# Minibinder design against a bacterial gamma carbonic anhydrase family protein

Target, a gamma carbonic anhydrase family protein from bacteria: MIYQLGEKKPRIHPTAYIAPSADVIGDVKIGKYSSLWFHTLARGDVHFIRIGNYTNIQDGTMIHVTQKTAPAILGNYITVGHSAVIHGCTIHDYCLIGMGAIILDGAEIGPYTLVAAGSLVPPGFKTEGGVVIMGHPAKIKGPIGEKEKKMIQVGWQHYKENTLFFSQNLSPLSFEEATSQNKDL

Starting design, a 67-residue minibinder: QNKEERKELFAILNFLSKVKNKLYLLEEEVEEDSGDKELLKIIEQAEDIIQYLLQKVFDKLVEVMSQ

Backbone model:
């Protein structure tokens, strides 16, 4: 659901895909061909959220902010994997955030960076970009290699295609409709 | 040589990404203060230019890293 909170209205580009079970609340801006997938939360109540172009936020990921001190700013061509926590941080262009990663207030992930799945990026952690970071707490493991470059490029391209397919082919089905022909199982 | 070119390309990416972040913050400030539509349009145009440059640098980086 997309919610206005008082005078704070989400600003969403018409080409963006917002899944039916995604919640977008308040001061949130979402750019061209970006997508929020099922059970995602972007709550711009006490600070702003900015999501650029060609950026996909996968199922179960939550984006929140801290009043006065920490907006959430995601650039372009970013993939954020399933069930991540994106809280009051900045993620620059061409990043891949692995599923289950936690990125905390004031962290700044430089461009073309891979955050490994399940990593904890502590408050105020900063990178220049072009690196792989991993761990709990996360540390720089080395430069981006060929494998990571391919994952980053394929990720945002894949979700752009998925956006079109879901926007044209997803239809609600009632429990009665889904069960009516199966009474004789 | 490719190593030096990679470093330069990442430096340009870092710089342009920071500029874009500053433009987002400036846009927010203008919206809160005056809401001046002419200024907001200029900022949006700057964001579009930076986005174009980021794409070009990224494409070049992919080319260099494929060798």
């Amino acid at each position: 659901m997309i919610y206005q909170l008082g005078e704070k209205k989400p600003r969403i580009h018409p080409t963006a895909y917002i899944a039916p079970s995604a919640d977008v609340i308040g001061d949130v801006k979402i750019g061209k061909y970006s997508s929020l997938w099922f059970h995602t939360l972007a709550r711009g109540d006490v600070h702003f959220i900015r999501i650029g172009n060609y950026t996909n936020i996968q199922d179960g990921t939550m984006i929140h902010v801290t009043q006065k001190t920490a907006p959430a700013i995601l650039g372009n061509y970013i993939t954020v994997g399933h069930s991540a926590v994106i809280h009051g941080c900045t993620i620059h262009d061409y990043c891949l955030i692995g599923m289950g990663a936690i990125i905390l207030d004031g962290a700044e992930i430089g461009p073309y960076t891979l955050v490994a799945a399940g990593s904890l990026v502590p408050p105020g952690f900063k990178t220049e970009g072009g690196v792989v970071i991993m761990g709990h707490p996360a540390k720089i493991k080395g430069p981006i290699g060929e494998k990571e470059k391919k994952m980053i490029q394929v990720g945002w391209q894949h979700y752009k295609e998925n956006t079109l397919f879901f926007s044209q082919n997803l239809s609600p089905l009632s429990f009665e409709e889904a069960t009516s022909q199966n009474k004789d199982l | 040589q490719n190593k030096e070119e990679r470093k330069e390309l990442f430096a340009i990416l870092n710089f342009l990404s920071k500029v874009k972040n500053k433009l987002y913050l400036l846009e927010e400030e203008v919206e809160e203060d005056s809401g001046d539509k002419e200024l907001l349009k200029i900022i949006e145009q700057a964001e579009d230019i930076i986005q174009y440059l980021l794409q070009k640098v990224f494409d070049k980086l992919v080319e260099v890293m494929s060798q």

The site was a stretch of target surface made mostly of loops. At one end, the target's Tyr94, Pro111 and Tyr112 met the binder's Phe10, Leu13, Phe58, Leu61 and Met65. The middle was more polar, formed by target Asn76, His92 and Asp93. At the other end, target Phe48 and Ile73 lay beside the charged Arg11, Asp27, Lys29 and Arg50. The binder covered this surface with two helices.

All structures were modeled, and every effect on binding is a computed estimate that has not been checked by experiment. Each mutant was made from the working design, the best one up to that point, and compared with it. Changes always refer to binder residues.

1. Changing leucine 25 to alanine in the first helix was computed to be unfavorable. The leucine had only grazed target Phe48 and Ile73, yet the mutant could not be placed on the target with confidence. So slight a contact did not explain the result. The starting sequence remained the working design.

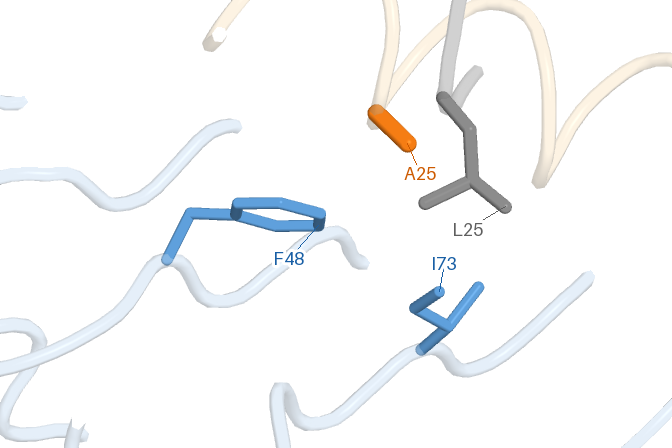
Leucine 25 to alanine near target Phe48 and Ile73, with the old side chain in gray, the new one in orange and target residues in blue. Here and below, any dashes link polar atoms that lie close in one sampled model; the text follows the consensus of the predictions, so the two can differ.

2. Leucine 25 to phenylalanine, glutamate 28 to leucine and glutamate 47 to tryptophan together left predicted affinity about the same. The larger Phe25 rested against target Pro71 and Ile73. Leu28 kept the contact with target Phe48 and removed a negative charge near target Asp27, but gave up the salt bridge to target Arg50. Binder Glu31 also lost its bridge to target Arg11, while position 47, in the second helix, made no lasting contact with either side chain. Added nonpolar contact may have offset the lost charge pairs. None of the changes was kept.

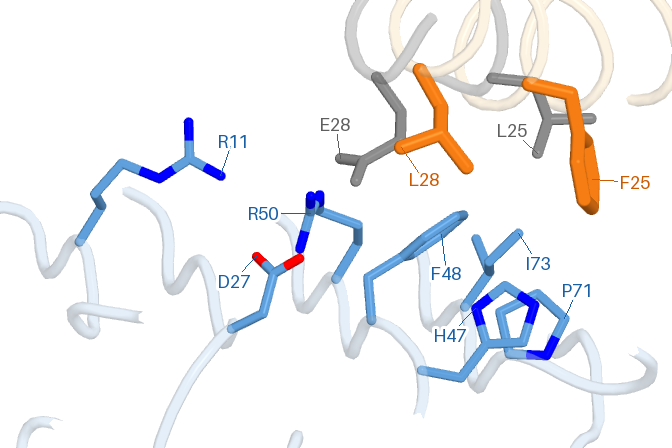
Glutamate 28 to leucine and leucine 25 to phenylalanine, with target residues including Asp27, Phe48, Arg50, Pro71 and Ile73.

3. With glutamine 51 changed to aspartate in the second helix, predicted affinity increased greatly. Both side chains hydrogen-bonded to target Asn76, but the shorter aspartate no longer packed against it and brought a negative charge close to target Asp93. Elsewhere, binder Asn14 gained a hydrogen bond to the backbone of target Gly129, and binder Glu31 a salt bridge to target Arg50. The local contacts did not account for the gain, although a short, charged acceptor may have held Asn76 in a way that seated the whole binder better. This mutant became the working design.

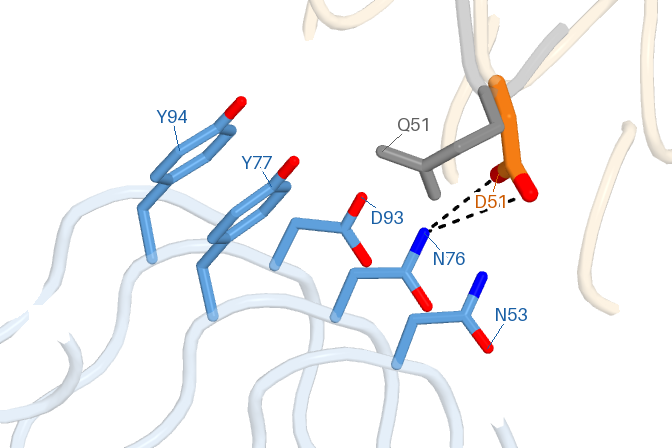
Glutamine 51 to aspartate, with target Asn53, Asn76, Tyr77, Asp93 and Tyr94.

4. Leucine 54 to lysine, one turn further along that helix, had no clear effect on computed binding. The leucine had scarcely reached target Asp93, whereas the lysine formed a salt bridge with it. Binder Ser17 gained a hydrogen bond to target His92, and binder Asn14 traded its contacts with the target's Glu128 side chain and Gly129 backbone for a bond to the Glu128 backbone. Surface salt bridges often gain little because both charges must shed water, which may have applied here. The change was not adopted.

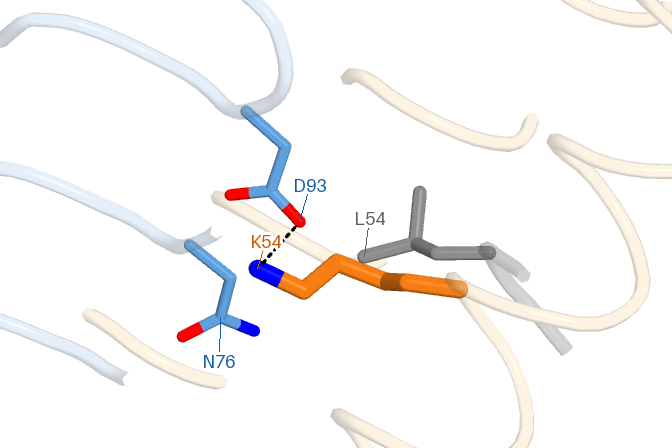
Leucine 54 to lysine, with target Asn76 and Asp93.

5. Changing glutamate 28 to valine was computed to be roughly neutral. Valine still leaned on target Phe48, but lost both the salt bridge to target Arg50 and the like-charge approach to target Asp27. The attraction and repulsion had probably come close to canceling. The working design kept its glutamate.

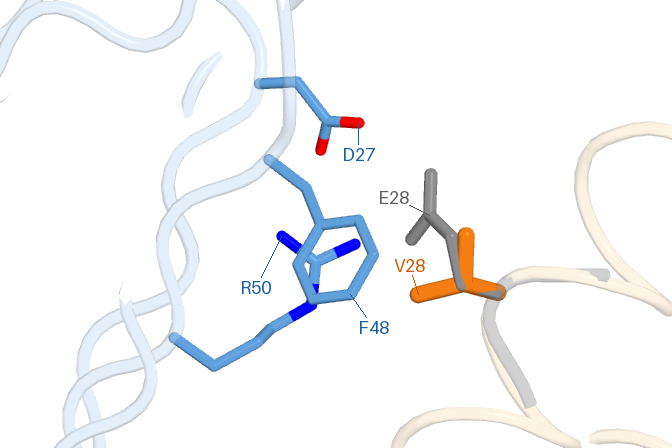
Glutamate 28 to valine, with target Asp27, Phe48 and Arg50.

6. Asparagine 14 to arginine, combined with leucine 61 to alanine, was predicted to destabilize the complex strongly. In the first helix, Asn14 had hydrogen-bonded to target Glu128 and the Gly129 backbone. The longer arginine lay against target Pro111 and Glu128 and bonded to the Glu128 backbone, without forming a salt bridge. In the second helix, alanine lost the contact Leu61 had made with target Tyr112. Disturbing the loop contacts or uncovering the tyrosine could each have been responsible, and both changes were discarded.

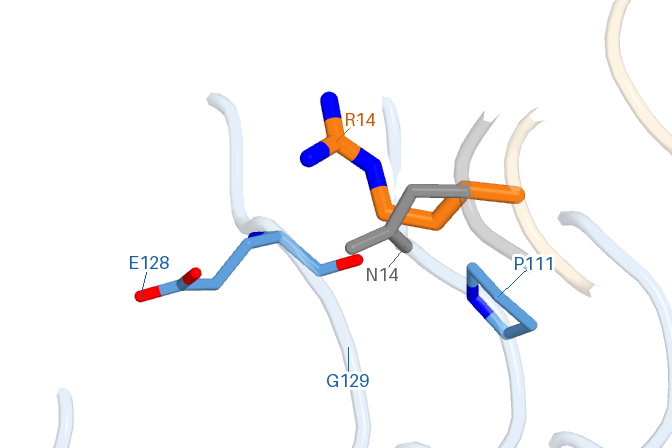
Asparagine 14 to arginine, with target Pro111, Glu128 and Gly129.

7. Computed binding hardly moved when lysine 18 was changed to arginine. The lysine, in the first helix, had brushed target His92 and Glu108, and the arginine made a salt bridge to target Glu128. The new pair was perhaps too peripheral to contribute much, and the working design was unchanged.

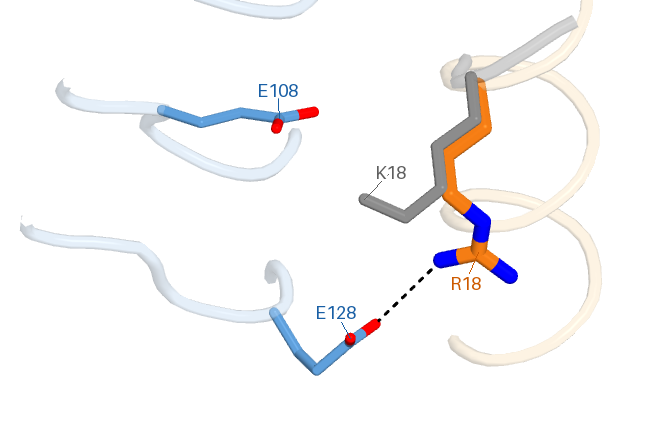
Lysine 18 to arginine, with target Glu108 and Glu128.

8. A mutant carrying leucine 13 to alanine, glutamate 31 to methionine and phenylalanine 58 to valine showed a large decrease in predicted affinity. Ala13 no longer reached target Pro111. Met31 could not replace the salt bridges to target Arg11 and Arg50. Val58 touched target Tyr94 and Pro111 but lost Tyr112, which the aromatic ring had covered. The binder shifted on the target, and its Phe10 also left Tyr112. Packing and charge pairing were removed at once, so their shares could not be separated. The mutant was dropped.

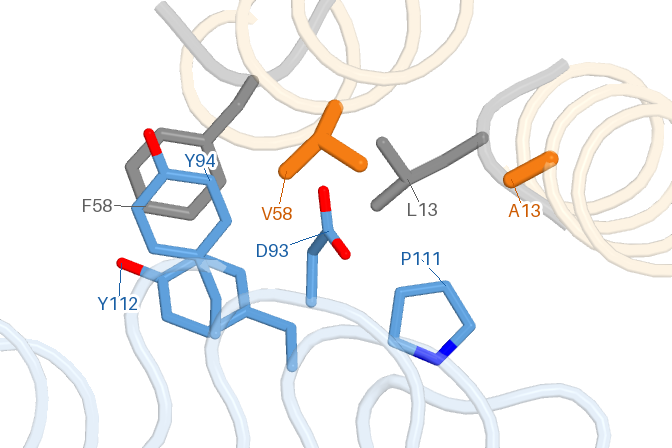
Phenylalanine 58 to valine and leucine 13 to alanine, with target Asp93, Tyr94, Pro111 and Tyr112.

9. Leucine 25 to alanine, leucine 54 to lysine and valine 62 to phenylalanine were together predicted to stabilize the complex. Val62, late in the second helix, had been only marginally in touch with the target, while the phenylalanine packed against target Tyr94 and Tyr112. Lys54 paired with target Asp93 as binder Lys20 lost that partner, and Ala25 made no steady contact. Since Lys54 alone had been neutral and Ala25 unfavorable in the starting design, the added aromatic packing was the likeliest cause, though it was not tested alone. All three changes entered the working design.

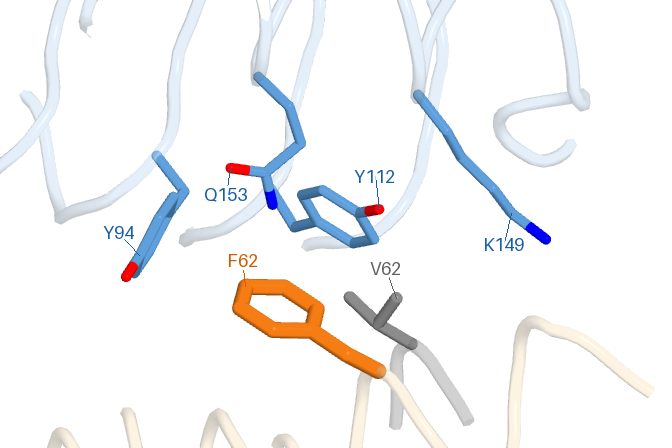
Valine 62 to phenylalanine, with target Tyr94, Tyr112, Lys149 and Gln153.

10. Computed binding went up with serine 17 to glycine and glutamate 28 to valine. Glycine gave up the serine's hydrogen bond to target His92, while binder Asn21, a turn further along the first helix, gained contact with target Ile73. Val28 again kept target Phe48 and shed the charge interactions. Its neutral result in mutant 5 hinted that the glycine mattered, perhaps by letting the helix settle closer, but the surrounding sequence had changed since then. Both changes were carried forward.

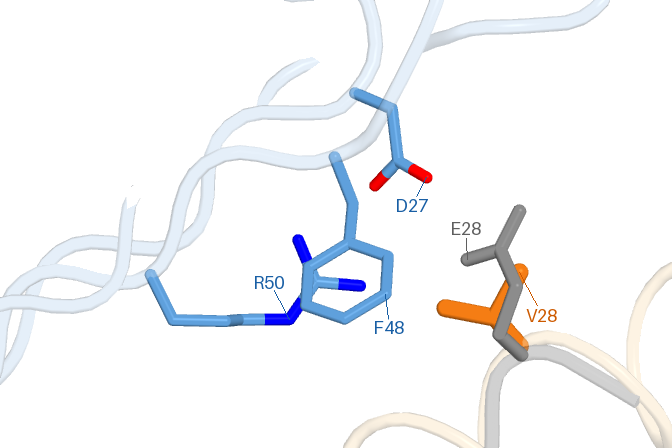
Glutamate 28 to valine, with target Asp27, Phe48 and Arg50.

11. The combination of glycine 17 to alanine and phenylalanine 62 to tyrosine was computed to be very unfavorable. Like the glycine, Ala17 only skimmed target His92. Tyr62 left target Tyr94 and Tyr112 and lay against target Lys149 instead. Binder Phe10 lost Tyr112 and binder Gln55 stopped packing on Tyr94, although binder Phe58 picked up Tyr112. The added hydroxyl may have fitted poorly against the two target rings, but a cost from the methyl group at position 17 could not be excluded. Neither change was kept.

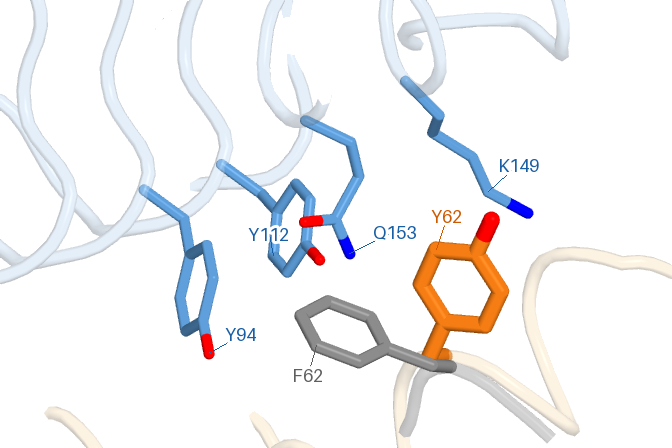
Phenylalanine 62 to tyrosine, with target Tyr94, Tyr112, Lys149 and Gln153.

12. Lysine 22 to glutamate and glycine 35 to asparagine made little difference to predicted affinity. Position 22, in the first helix, and position 35, in the connecting loop, had no steady target contact before or after. Binder Glu47 lost a salt bridge to target Lys29 without evident cost. The working design stayed as it was.

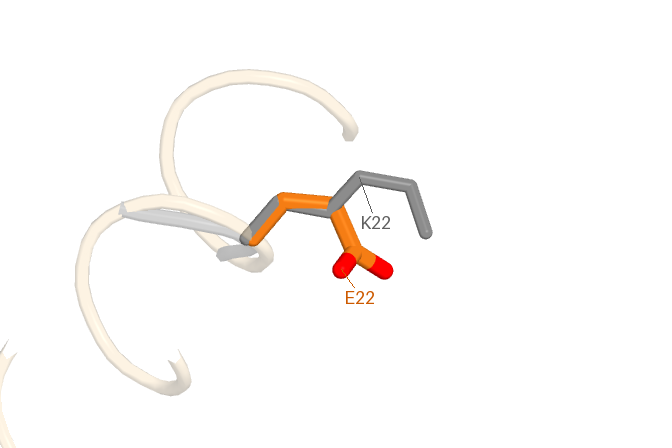
Lysine 22 to glutamate, with no target residue near enough to be drawn.

13. Computed binding went down sharply with glutamate 27 to arginine and leucine 61 to tyrosine. Glu27, in the first helix, had formed salt bridges to target Arg11 and Lys29, and Leu61 had by now been only lightly touching target Tyr112. No reliable binding arrangement emerged, so the new contacts were unknown. A positive charge facing two basic residues was a plausible cause, though the bulkier tyrosine might also have interfered. Both changes were rejected.

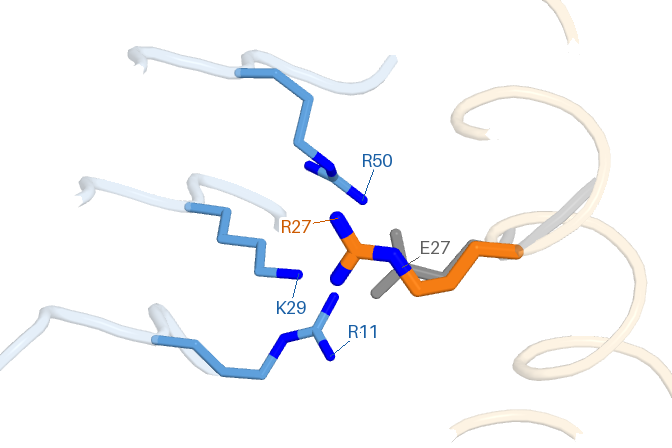
Glutamate 27 to arginine, laid onto the earlier design's pose, with target Arg11, Lys29 and Arg50.

14. Pairing lysine 18 to arginine with lysine 22 to glutamate left computed binding essentially level. Neither lysine had been in steady contact with the target. Arg18 formed a salt bridge, this time to target Glu108, and Glu22 found no partner. As in mutant 7, the extra charge pair seemed to add little, and the changes were not retained.

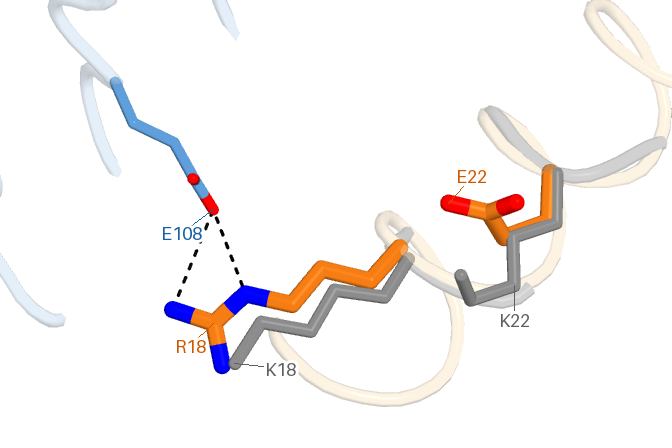
Lysine 18 to arginine and lysine 22 to glutamate, with target Glu108.

15. Predicted affinity decreased greatly with leucine 13 to phenylalanine, asparagine 21 to tyrosine and tyrosine 24 to arginine, all in the first helix. Leu13 had rested on target Pro111, Asn21 on target Ile73, and Tyr24 across target Phe48, Arg50 and Ile73. The mutant's position on the target was too uncertain to give contacts. The larger rings may have crowded a close-fitting helix, and Arg24 may have been repelled by target Arg50, but no single change could be blamed. The mutant was set aside.

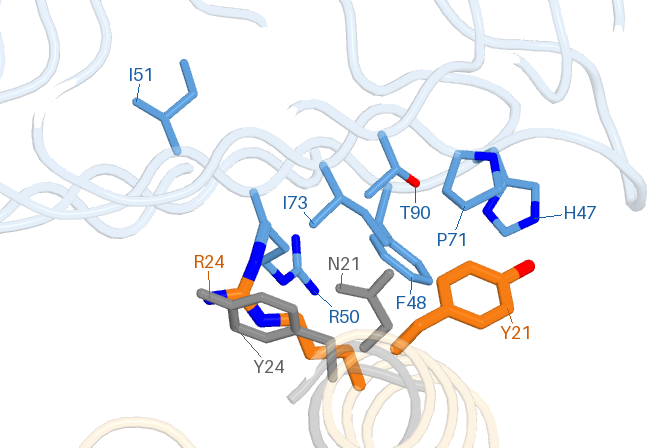
Tyrosine 24 to arginine and asparagine 21 to tyrosine, with target residues including Phe48, Arg50, Ile73 and Thr90.

16. Asparagine 2 to lysine with lysine 18 to arginine was predicted to leave the complex about as stable as before. Position 2, at the start of the first helix, stayed clear of the target. Arg18 again made a salt bridge to target Glu108 that the lysine had lacked, with no apparent benefit. Neither change was adopted.

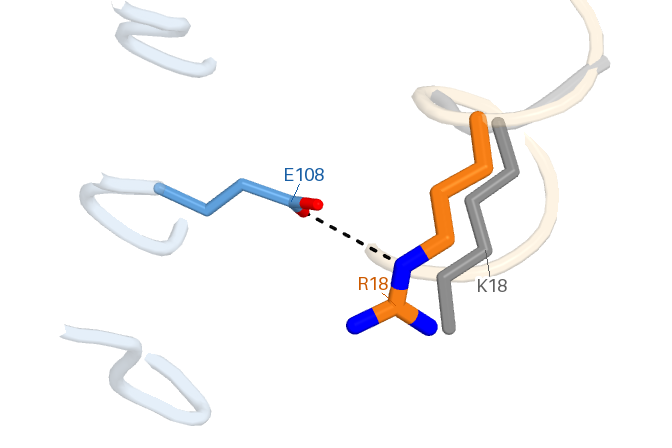
Lysine 18 to arginine, with target Glu108.

The best design overall was mutant 10: QNKEERKELFAILNFLGKVKNKLYALEVEVEEDSGDKELLKIIEQAEDIIDYLKQKVFDKLFEVMSQ

It differed from the start at Gly17, Ala25, Val28, Asp51, Lys54 and Phe62. Its predicted binding was far better, and its interface was modeled with confidence.

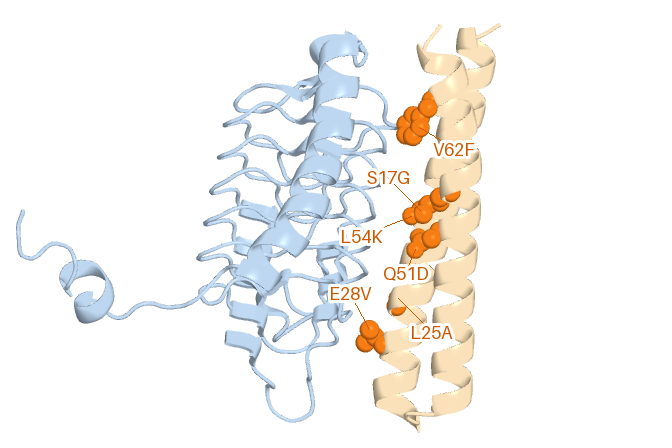
The final complex, with the target in pale blue, the binder in pale orange and side chains that differ from the start as orange spheres.

Taken together, the predictions favored broad nonpolar cover of target Tyr94, Pro111 and Tyr112, supplied by binder Phe10, Leu13, Phe58, Phe62 and Met65, with Asn14 bonded to the neighboring Glu128 backbone. In the middle they favored aspartate at binder position 51 against target Asn76, the only change computed to help on its own. Lys54 suited target Asp93, and Gly17 was part of a favorable pair. At the other end, binder Tyr24 and Val28 covered target Phe48, Asn21 and Tyr24 met Ile73, and glutamates 27, 31, 44 and 47 paired with target Arg11 or Lys29.

The predictions disfavored mutants that shrank side chains over the proline and tyrosines, put arginine at binder positions 14, 24 or 27, added rings at 13, 21 or 61, or combined Ala17 with Tyr62. Each of these warnings came from combined changes and is less certain for any one position. Ala25 was computed to be unfavorable in the starting design but was tolerated in later ones. Changes at binder positions 2, 18, 22 and 35 offered no computed gain, even when they added a salt bridge.